# Design review: a minibinder against an Ignavibacteria DUF309 protein

Target, a DUF309 domain-containing protein from Ignavibacteria: MDNISVGIALFNDCDFFAAHDFFEHCWMDCEQADRNFYQGLVQVSVGSYHLISGNYKGCLSQYKKSSKKLSKYLPVHQNINLALLLNAIEPITKDLGDSLKNVDPKMFGNRIPKIEVTK

Starting design, a 63-residue minibinder: MSKMTKSELERQIRKTVKLLEKYAESGRLFKARKKYLERLKEAWVSGGYSDDEEIMEAIRRFL

This is the structural model for those sequences.
């Protein structure tokens, strides 16, 4: 479990660039069954990076891809509470998808996703 | 994320600094943007572009 813990720590420290890079290495090395799981973690990391940089179209695209991939591993996979993660990113995805509205970057300040682990 | 061109890297630095100036607040979003700017600075310096005084001054304002 030690490897994925590093990626989780980077993600939760808001170092989404490093997190995506770490999860991408996990994706390259993983077994077939976990390919979409790690790719989903890469995509939520990239989406979160786009969110903080104000690239809302990129965030929308990556969060949609991530939700699709990670939903196949619900509710928990490798001690990650994916249900909570998807509950964090899906409302953001909806708000961005609905918006021809002016996006206020301040709205997402308390909504920057975290990855929670189960006991 | 692929390695950015110099032009894209400059664009991202300027955009991130502007967001930090406009939304100077504490919280996860502000922390996340400062962390992102640190990564952009690392790439800028590593690329050999530290001689651009305007960009380096902008970065220094928040780091």
């Amino acid at each position: 479990m030690d490897n994925i813990s590093v990626g989780i720590a980077l993600f939760n420290d808001c170092d989404f660039f490093a997190a995506h890079d770490f999860f991408e290495h996990c994706w390259m090395d993983c077994e077939q069954a976990d390919r979409n799981f790690y790719q989903g973690l890469v995509q939520v990391s990239v989406g979160s990076y786009h969110l903080i940089s104000g690239n809302y179209k990129g965030c929308l695209s990556q969060y949609k891809k991530s939700s699709k991939k990670l939903s196949k591993y619900l509710p928990v996979h490798q001690n990650i509470n994916l249900a909570l993660l998807l509950n964090a990113i899906e409302p953001i995805t909806k708000d961005l998808g609905d918006s021809l509205k002016n996006v206020d970057p301040k709205m997402f300040g308390n909504r920057i996703p975290k990855i929670e682990v189960t006991k | 994320m692929s390695k950015m061109t110099k032009s894209e890297l400059e664009r991202q630095i300027r955009k991130t600094v502007k967001l930090l100036e406009k939304y100077a607040e504490s919280g996860r979003l502000f922390k996340a943007r400062k962390k992102y700017l640190e990564r952009l600075k690392e790439a800028w310096v590593s690329g050999g572009y530290s001689d651009d005084e305007e960009i380096m001054e902008a970065i220094r304002r928040f780091l």

The site on the target combined an acidic stretch around Asp13 and Asp15, a largely hydrophobic surface around Phe17, Tyr49 and Ile52, and a segment near the C-terminus that included Pro105, Ile112 and Lys114. The starting binder laid its second helix across these regions, with further contacts from Met1, its first helix and the connecting loop.

All structures and outcomes here were computed, and none was measured. Each candidate was built from, and compared with, the working design, meaning the best design up to that point.

## 1. R33Y and Y36M

The predicted binding call for R33Y with Y36M, both in the binder's second helix, was a gain. Tyr33 still lay against target Ile52 but lacked the arginine's hydrogen bond to that residue's backbone. Met36 kept the contacts with target Tyr49 and Ser53 and added Ile52. Elsewhere, binder Tyr23 gained a hydrogen bond to target Asp104, and binder Leu29 traded target Ile52 for Pro105. This candidate alone could not separate the two changes, and both entered the working design.

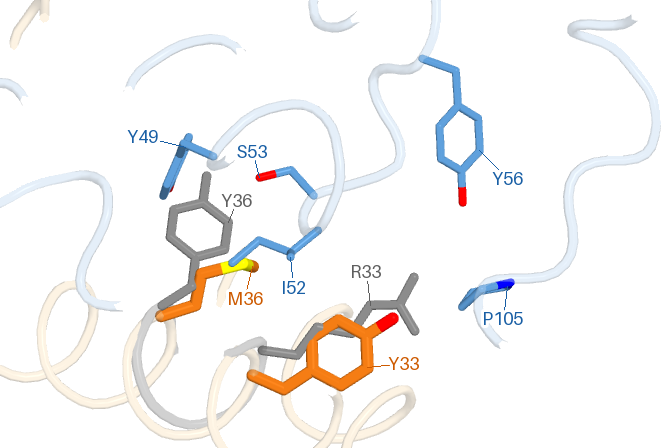
R33Y and Y36M near target Tyr49, Ile52, Ser53, Tyr56 and Pro105, with old side chains in gray, new ones in orange and target residues in blue. In every panel, a dashed line is a polar contact in that particular model; the description keeps to bonds found in a majority of the models.

## 2. K31A

K31A was worth a look, because it did not appreciably move predicted binding. Lys31, in the binder's second helix, had rested on target Asp13 and formed a salt bridge with it, whereas alanine made no lasting contact. The bridge may have been dispensable because binder Lys35 also paired with Asp13. The working design kept lysine.

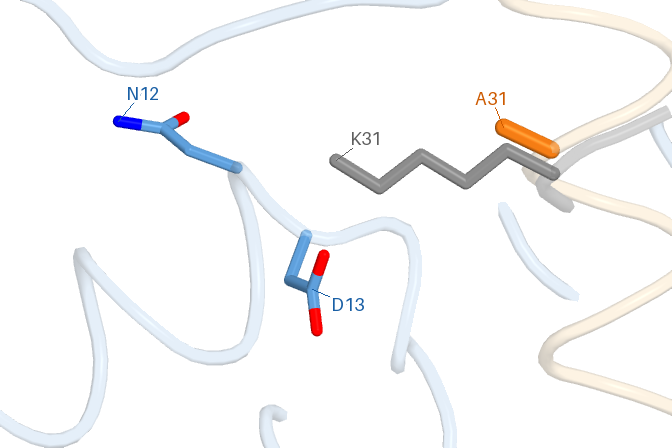
K31A beside target Asn12 and Asp13.

## 3. M36Y

Modelled affinity after M36Y stood far above that of the working design. The restored tyrosine met the same target residues as methionine: Tyr49, Ile52 and Ser53. Binder Leu29 also reached target Phe108, and binder Lys31 reached target Cys14. A broad, rigid ring probably seated the helix better than a flexible chain did. The change was kept, leaving R33Y as the only difference from the start and showing it to be favorable by itself.

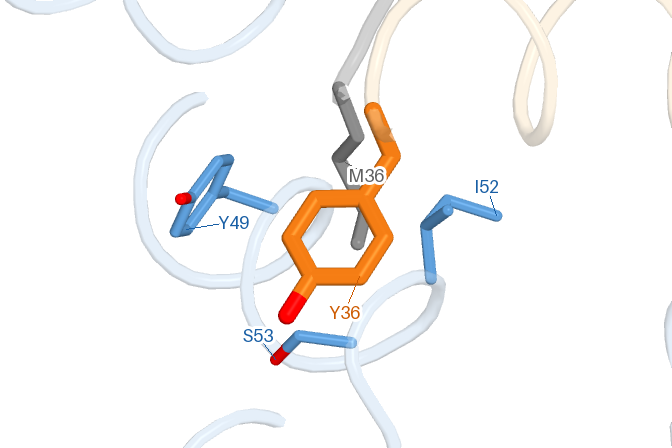
M36Y with target Tyr49, Ile52 and Ser53.

## 4. L29H

Due to L29H, the predicted interaction was severely undermined. Leu29, early in the binder's second helix, had nestled among target Pro105, Phe108, Gly109 and Ile112. With histidine, the binder could not be placed reliably, so no new contacts could be read. A flat, polar ring was probably a poor match for this nonpolar patch. Leucine stayed.

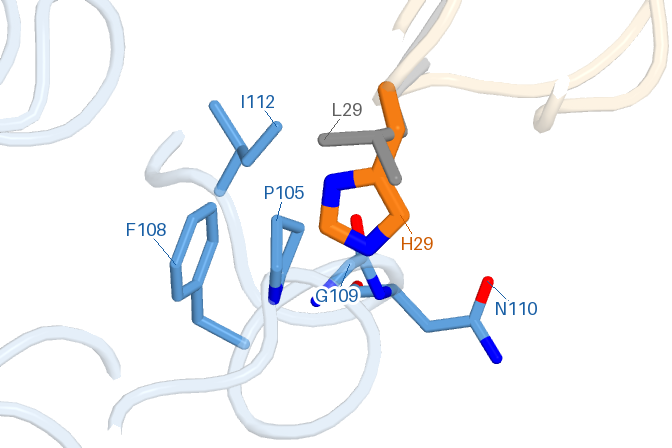
L29H laid onto the earlier design's pose, near target Pro105, Phe108, Gly109 and Ile112.

## 5. Y23M

The computed binding call for Y23M was a large loss. From the binder's first helix, Tyr23 had hydrogen-bonded to target Asp104 while covering Pro105 and Lys106. The methionine candidate had no dependable bound arrangement. Methionine lacked both the hydroxyl and the aromatic face that suits a proline neighbor, and either absence could have mattered. The change was dropped.

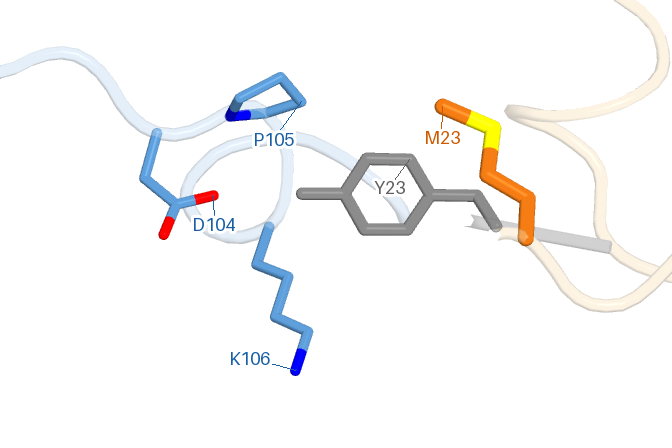
Y23M superimposed on the earlier design's pose, with target Asp104, Pro105 and Lys106.

## 6. K31E and R39K

The pairing of K31E and R39K merited a look, because it sharply impaired predicted binding. Binder Lys31 had formed a salt bridge with target Asp13, while binder Arg39, two turns along the helix, had bridged to target Asp15 and touched Phe17. The candidate's position on the target was uncertain. Glutamate may have been repelled by the acidic stretch, a penalty that alanine at position 31 would have escaped, but lysine at 39 could also have contributed. Neither change was kept.

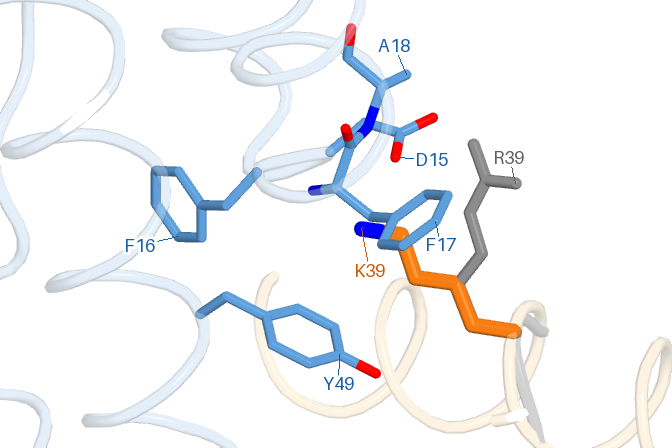
R39K laid onto the earlier design's pose, near target Asp15, Phe17 and Tyr49.

## 7. S26M

Expected affinity after S26M stood about level with that of the working design. Ser26, in the loop between the binder's first two helices, had no persistent target contact, and methionine only grazed target Asn110. The longer side chain apparently found little surface to bury, and serine was retained.

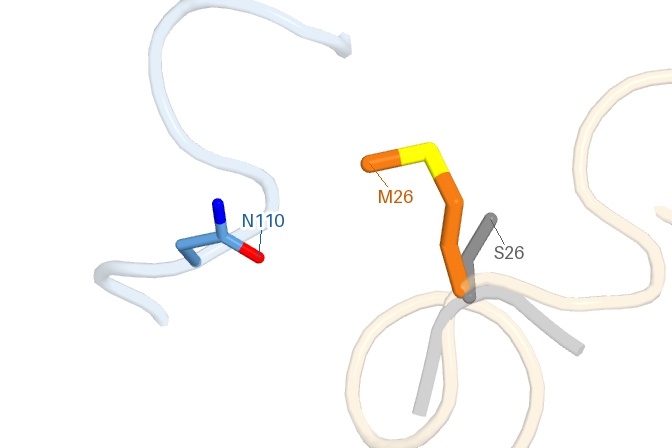
S26M beside target Asn110.

## 8. R28E

With R28E, the modelled interaction was greatly weakened. Near the start of the binder's second helix, Arg28 had hydrogen-bonded to the backbone of target Asn12, Ile112 and Pro113. It had also lain against target Cys14, Ile112 and Lys114, despite sharing the lysine's positive charge.

Glutamate offered the opposite charge, yet no trustworthy complex emerged. Its inability to donate hydrogen bonds to backbone carbonyls probably outweighed any attraction to that lysine. Arginine stayed.

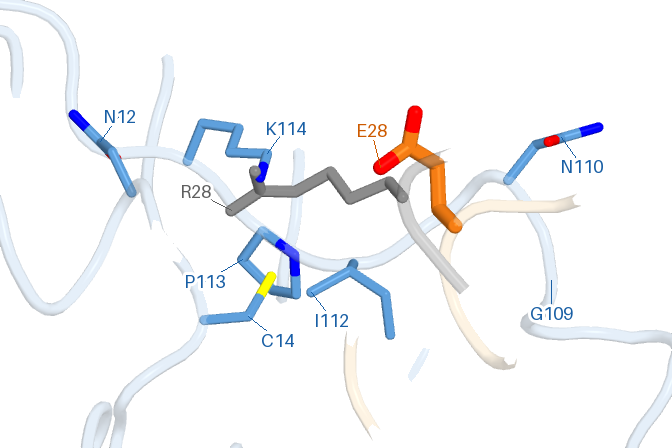
R28E among target Asn12, Cys14, Ile112, Pro113 and Lys114.

## 9. K35R

For K35R, the predicted binding call was essentially no change. Lys35, in the binder's second helix, had formed a salt bridge with target Asp13 and touched Cys14 and Asp15. Arginine kept the bridge and the Cys14 contact, added a hydrogen bond to the Asp13 backbone and lost Asp15. Either positive side chain seemed adequate, so the working design was unaltered.

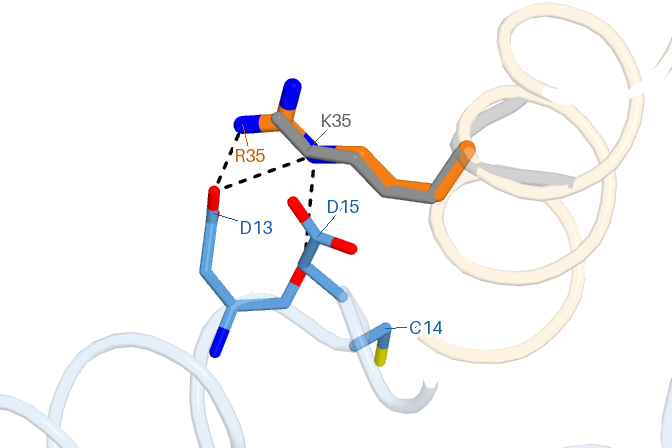
K35R with target Asp13, Cys14 and Asp15.

## 10. Q12L and R28M

Q12L with R28M was worth examining, because the pair impaired computed binding. Gln12, in the binder's first helix, had only brushed target Ser53, and leucine made no stable contact. Met28 still lay against target Cys14, Ile112 and Lys114, but without arginine's hydrogen bonds to the backbone. Binder Lys15 also lost its bond to target Ser53, and binder Leu29 lost touch with target Ile112. The missing hydrogen bonds offered a plausible explanation, although neither change was tested alone. Both were set aside.

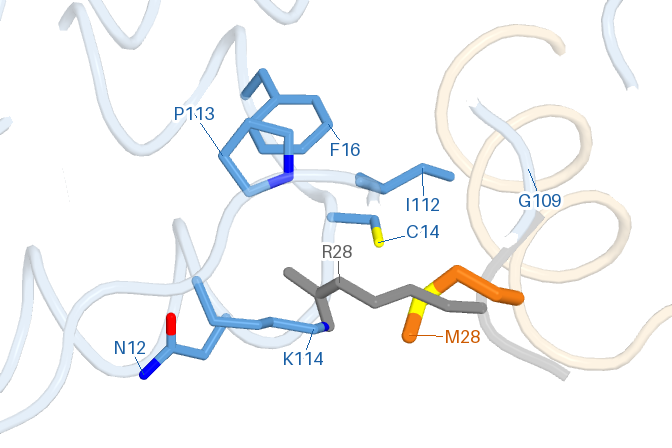
R28M near target Asn12, Cys14, Ile112, Pro113 and Lys114.

## 11. Q12R

Predicted affinity after Q12R stayed roughly level with that of the working design. Like glutamine, arginine merely skimmed target Ser53, suggesting a peripheral position. Binder Met1 lost its packing against target Phe17, His20 and Tyr49 at no evident cost. The change was not carried forward.

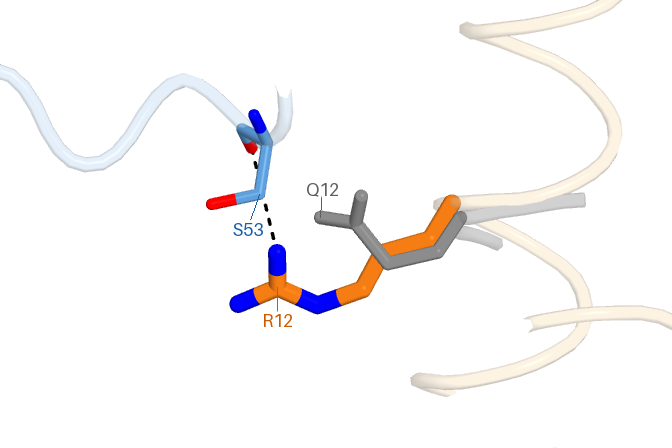
Q12R beside target Ser53.

## 12. Y36F

Under Y36F, the modelled interaction was largely undisturbed. Phenylalanine preserved the contacts with target Tyr49, Ile52 and Ser53, although binder Arg39 slipped off target Phe17. Together with the methionine comparison, this suggested that the ring mattered at position 36 and the hydroxyl added little. Tyrosine remained.

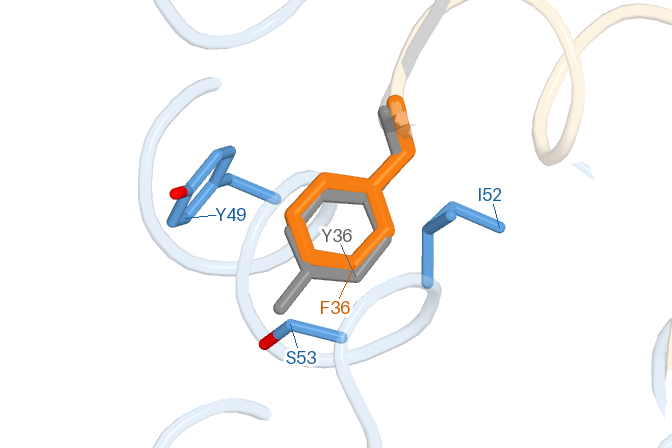
Y36F with target Tyr49, Ile52 and Ser53.

## 13. R39H

The computed binding call for R39H was a gain. Binder Arg39 had formed a salt bridge with target Asp15 and leaned on Phe17. Histidine gave up the bridge, kept Phe17, and both packed against and hydrogen-bonded to target Tyr49. A compact polar ring may have suited these aromatic neighbors better than a long charged chain. His39 joined the working design.

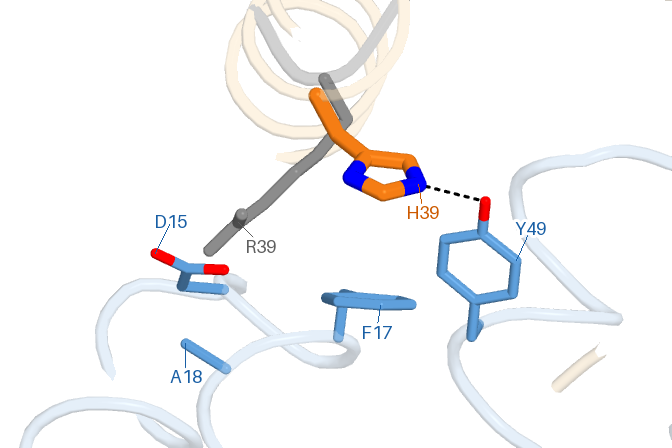
R39H among target Asp15, Phe17, Ala18 and Tyr49.

## 14. S46A

S46A deserved a look, because it left predicted binding about where it was. Farther along the binder's second helix, neither serine nor alanine held a contact with the target. Alanine generally favors helices, but no benefit was apparent here, and serine was kept.

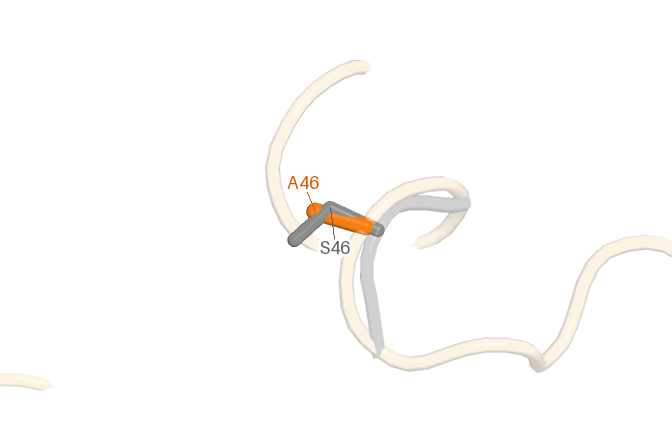
S46A, with no target residue close enough to be drawn.

## 15. F30A

Modelled affinity after F30A stood above that of the working design. Neither phenylalanine nor alanine at this position in the binder's second helix consistently touched the target, so the contacts did not explain the result. An indirect effect on the helix was possible but unproven. Ala30 was carried forward.

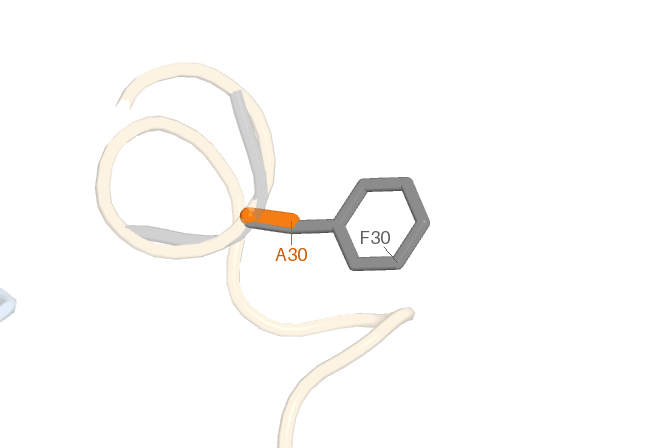
F30A, with no target residue near enough to appear.

## 16. K15F

Due to K15F, the predicted interaction was undermined. Lys15, in the binder's first helix, had hydrogen-bonded to the backbone of target Ser53. Phenylalanine replaced that bond with packing against target Ser53 and Gly54. Meanwhile, binder His39 lost both its packing and its hydrogen bond with target Tyr49, bonding to target Asp15 instead. The new contacts apparently did not repay these losses, and lysine stayed.

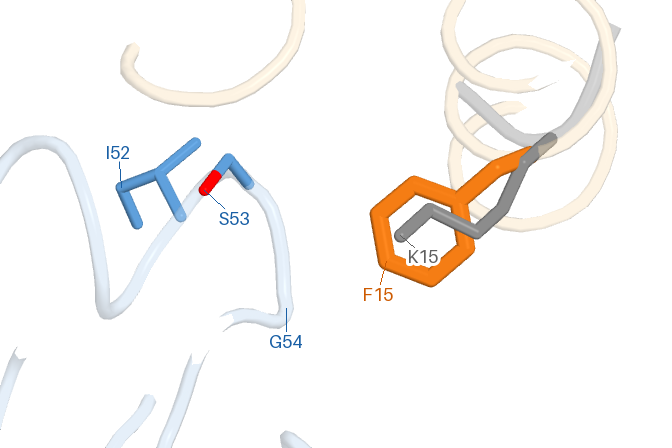
K15F near target Ile52, Ser53 and Gly54.

## The resulting design

The best design overall was candidate 15, which differed from the start by F30A, R33Y and R39H. Its predicted binding was far better than that of the starting design, and its interface was modelled with confidence.

Final sequence: MSKMTKSELERQIRKTVKLLEKYAESGRLAKAYKKYLEHLKEAWVSGGYSDDEEIMEAIRRFL

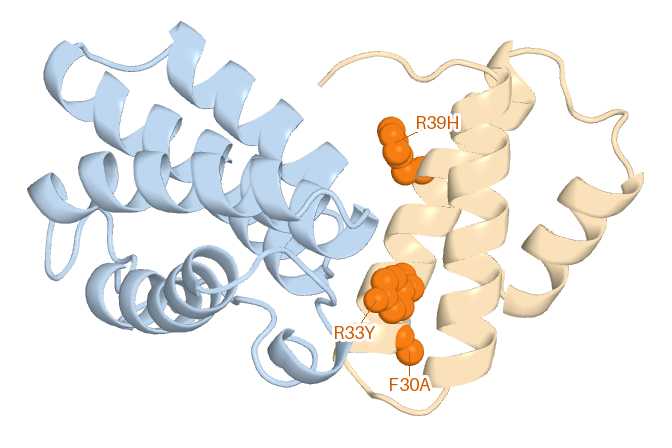
The whole final complex, with the target in pale blue, the binder in pale orange and the side chains that differ from the start as orange spheres.

## What this target wants from a binder

The predictions favored an interface carried by binder positions 23, 28, 29 and 36. They preferred tyrosine at 23 against target Asp104 and Pro105, arginine at 28 to donate hydrogen bonds to the target backbone, and leucine at 29 in the nonpolar patch around target Phe108. At 36 they favored an aromatic ring, either tyrosine or phenylalanine, over target Tyr49, Ile52 and Ser53.

Around that core, they favored binder Tyr33 against target Ile52, binder His39 beside target Phe17 and Tyr49, and binder Lys15 bonded to the backbone of target Ser53. Alanine was preferred to phenylalanine at binder position 30, for reasons that remained unclear. Lysine and arginine served about equally at 35, position 31 tolerated alanine, and the single changes at 12, 26 and 46 made little difference.

The predictions argued against methionine at binder positions 23 and 36, glutamate at 28, histidine at 29 and phenylalanine at 15. They also disfavored K31E with R39K and Q12L with R28M, although those verdicts applied only to the pairs.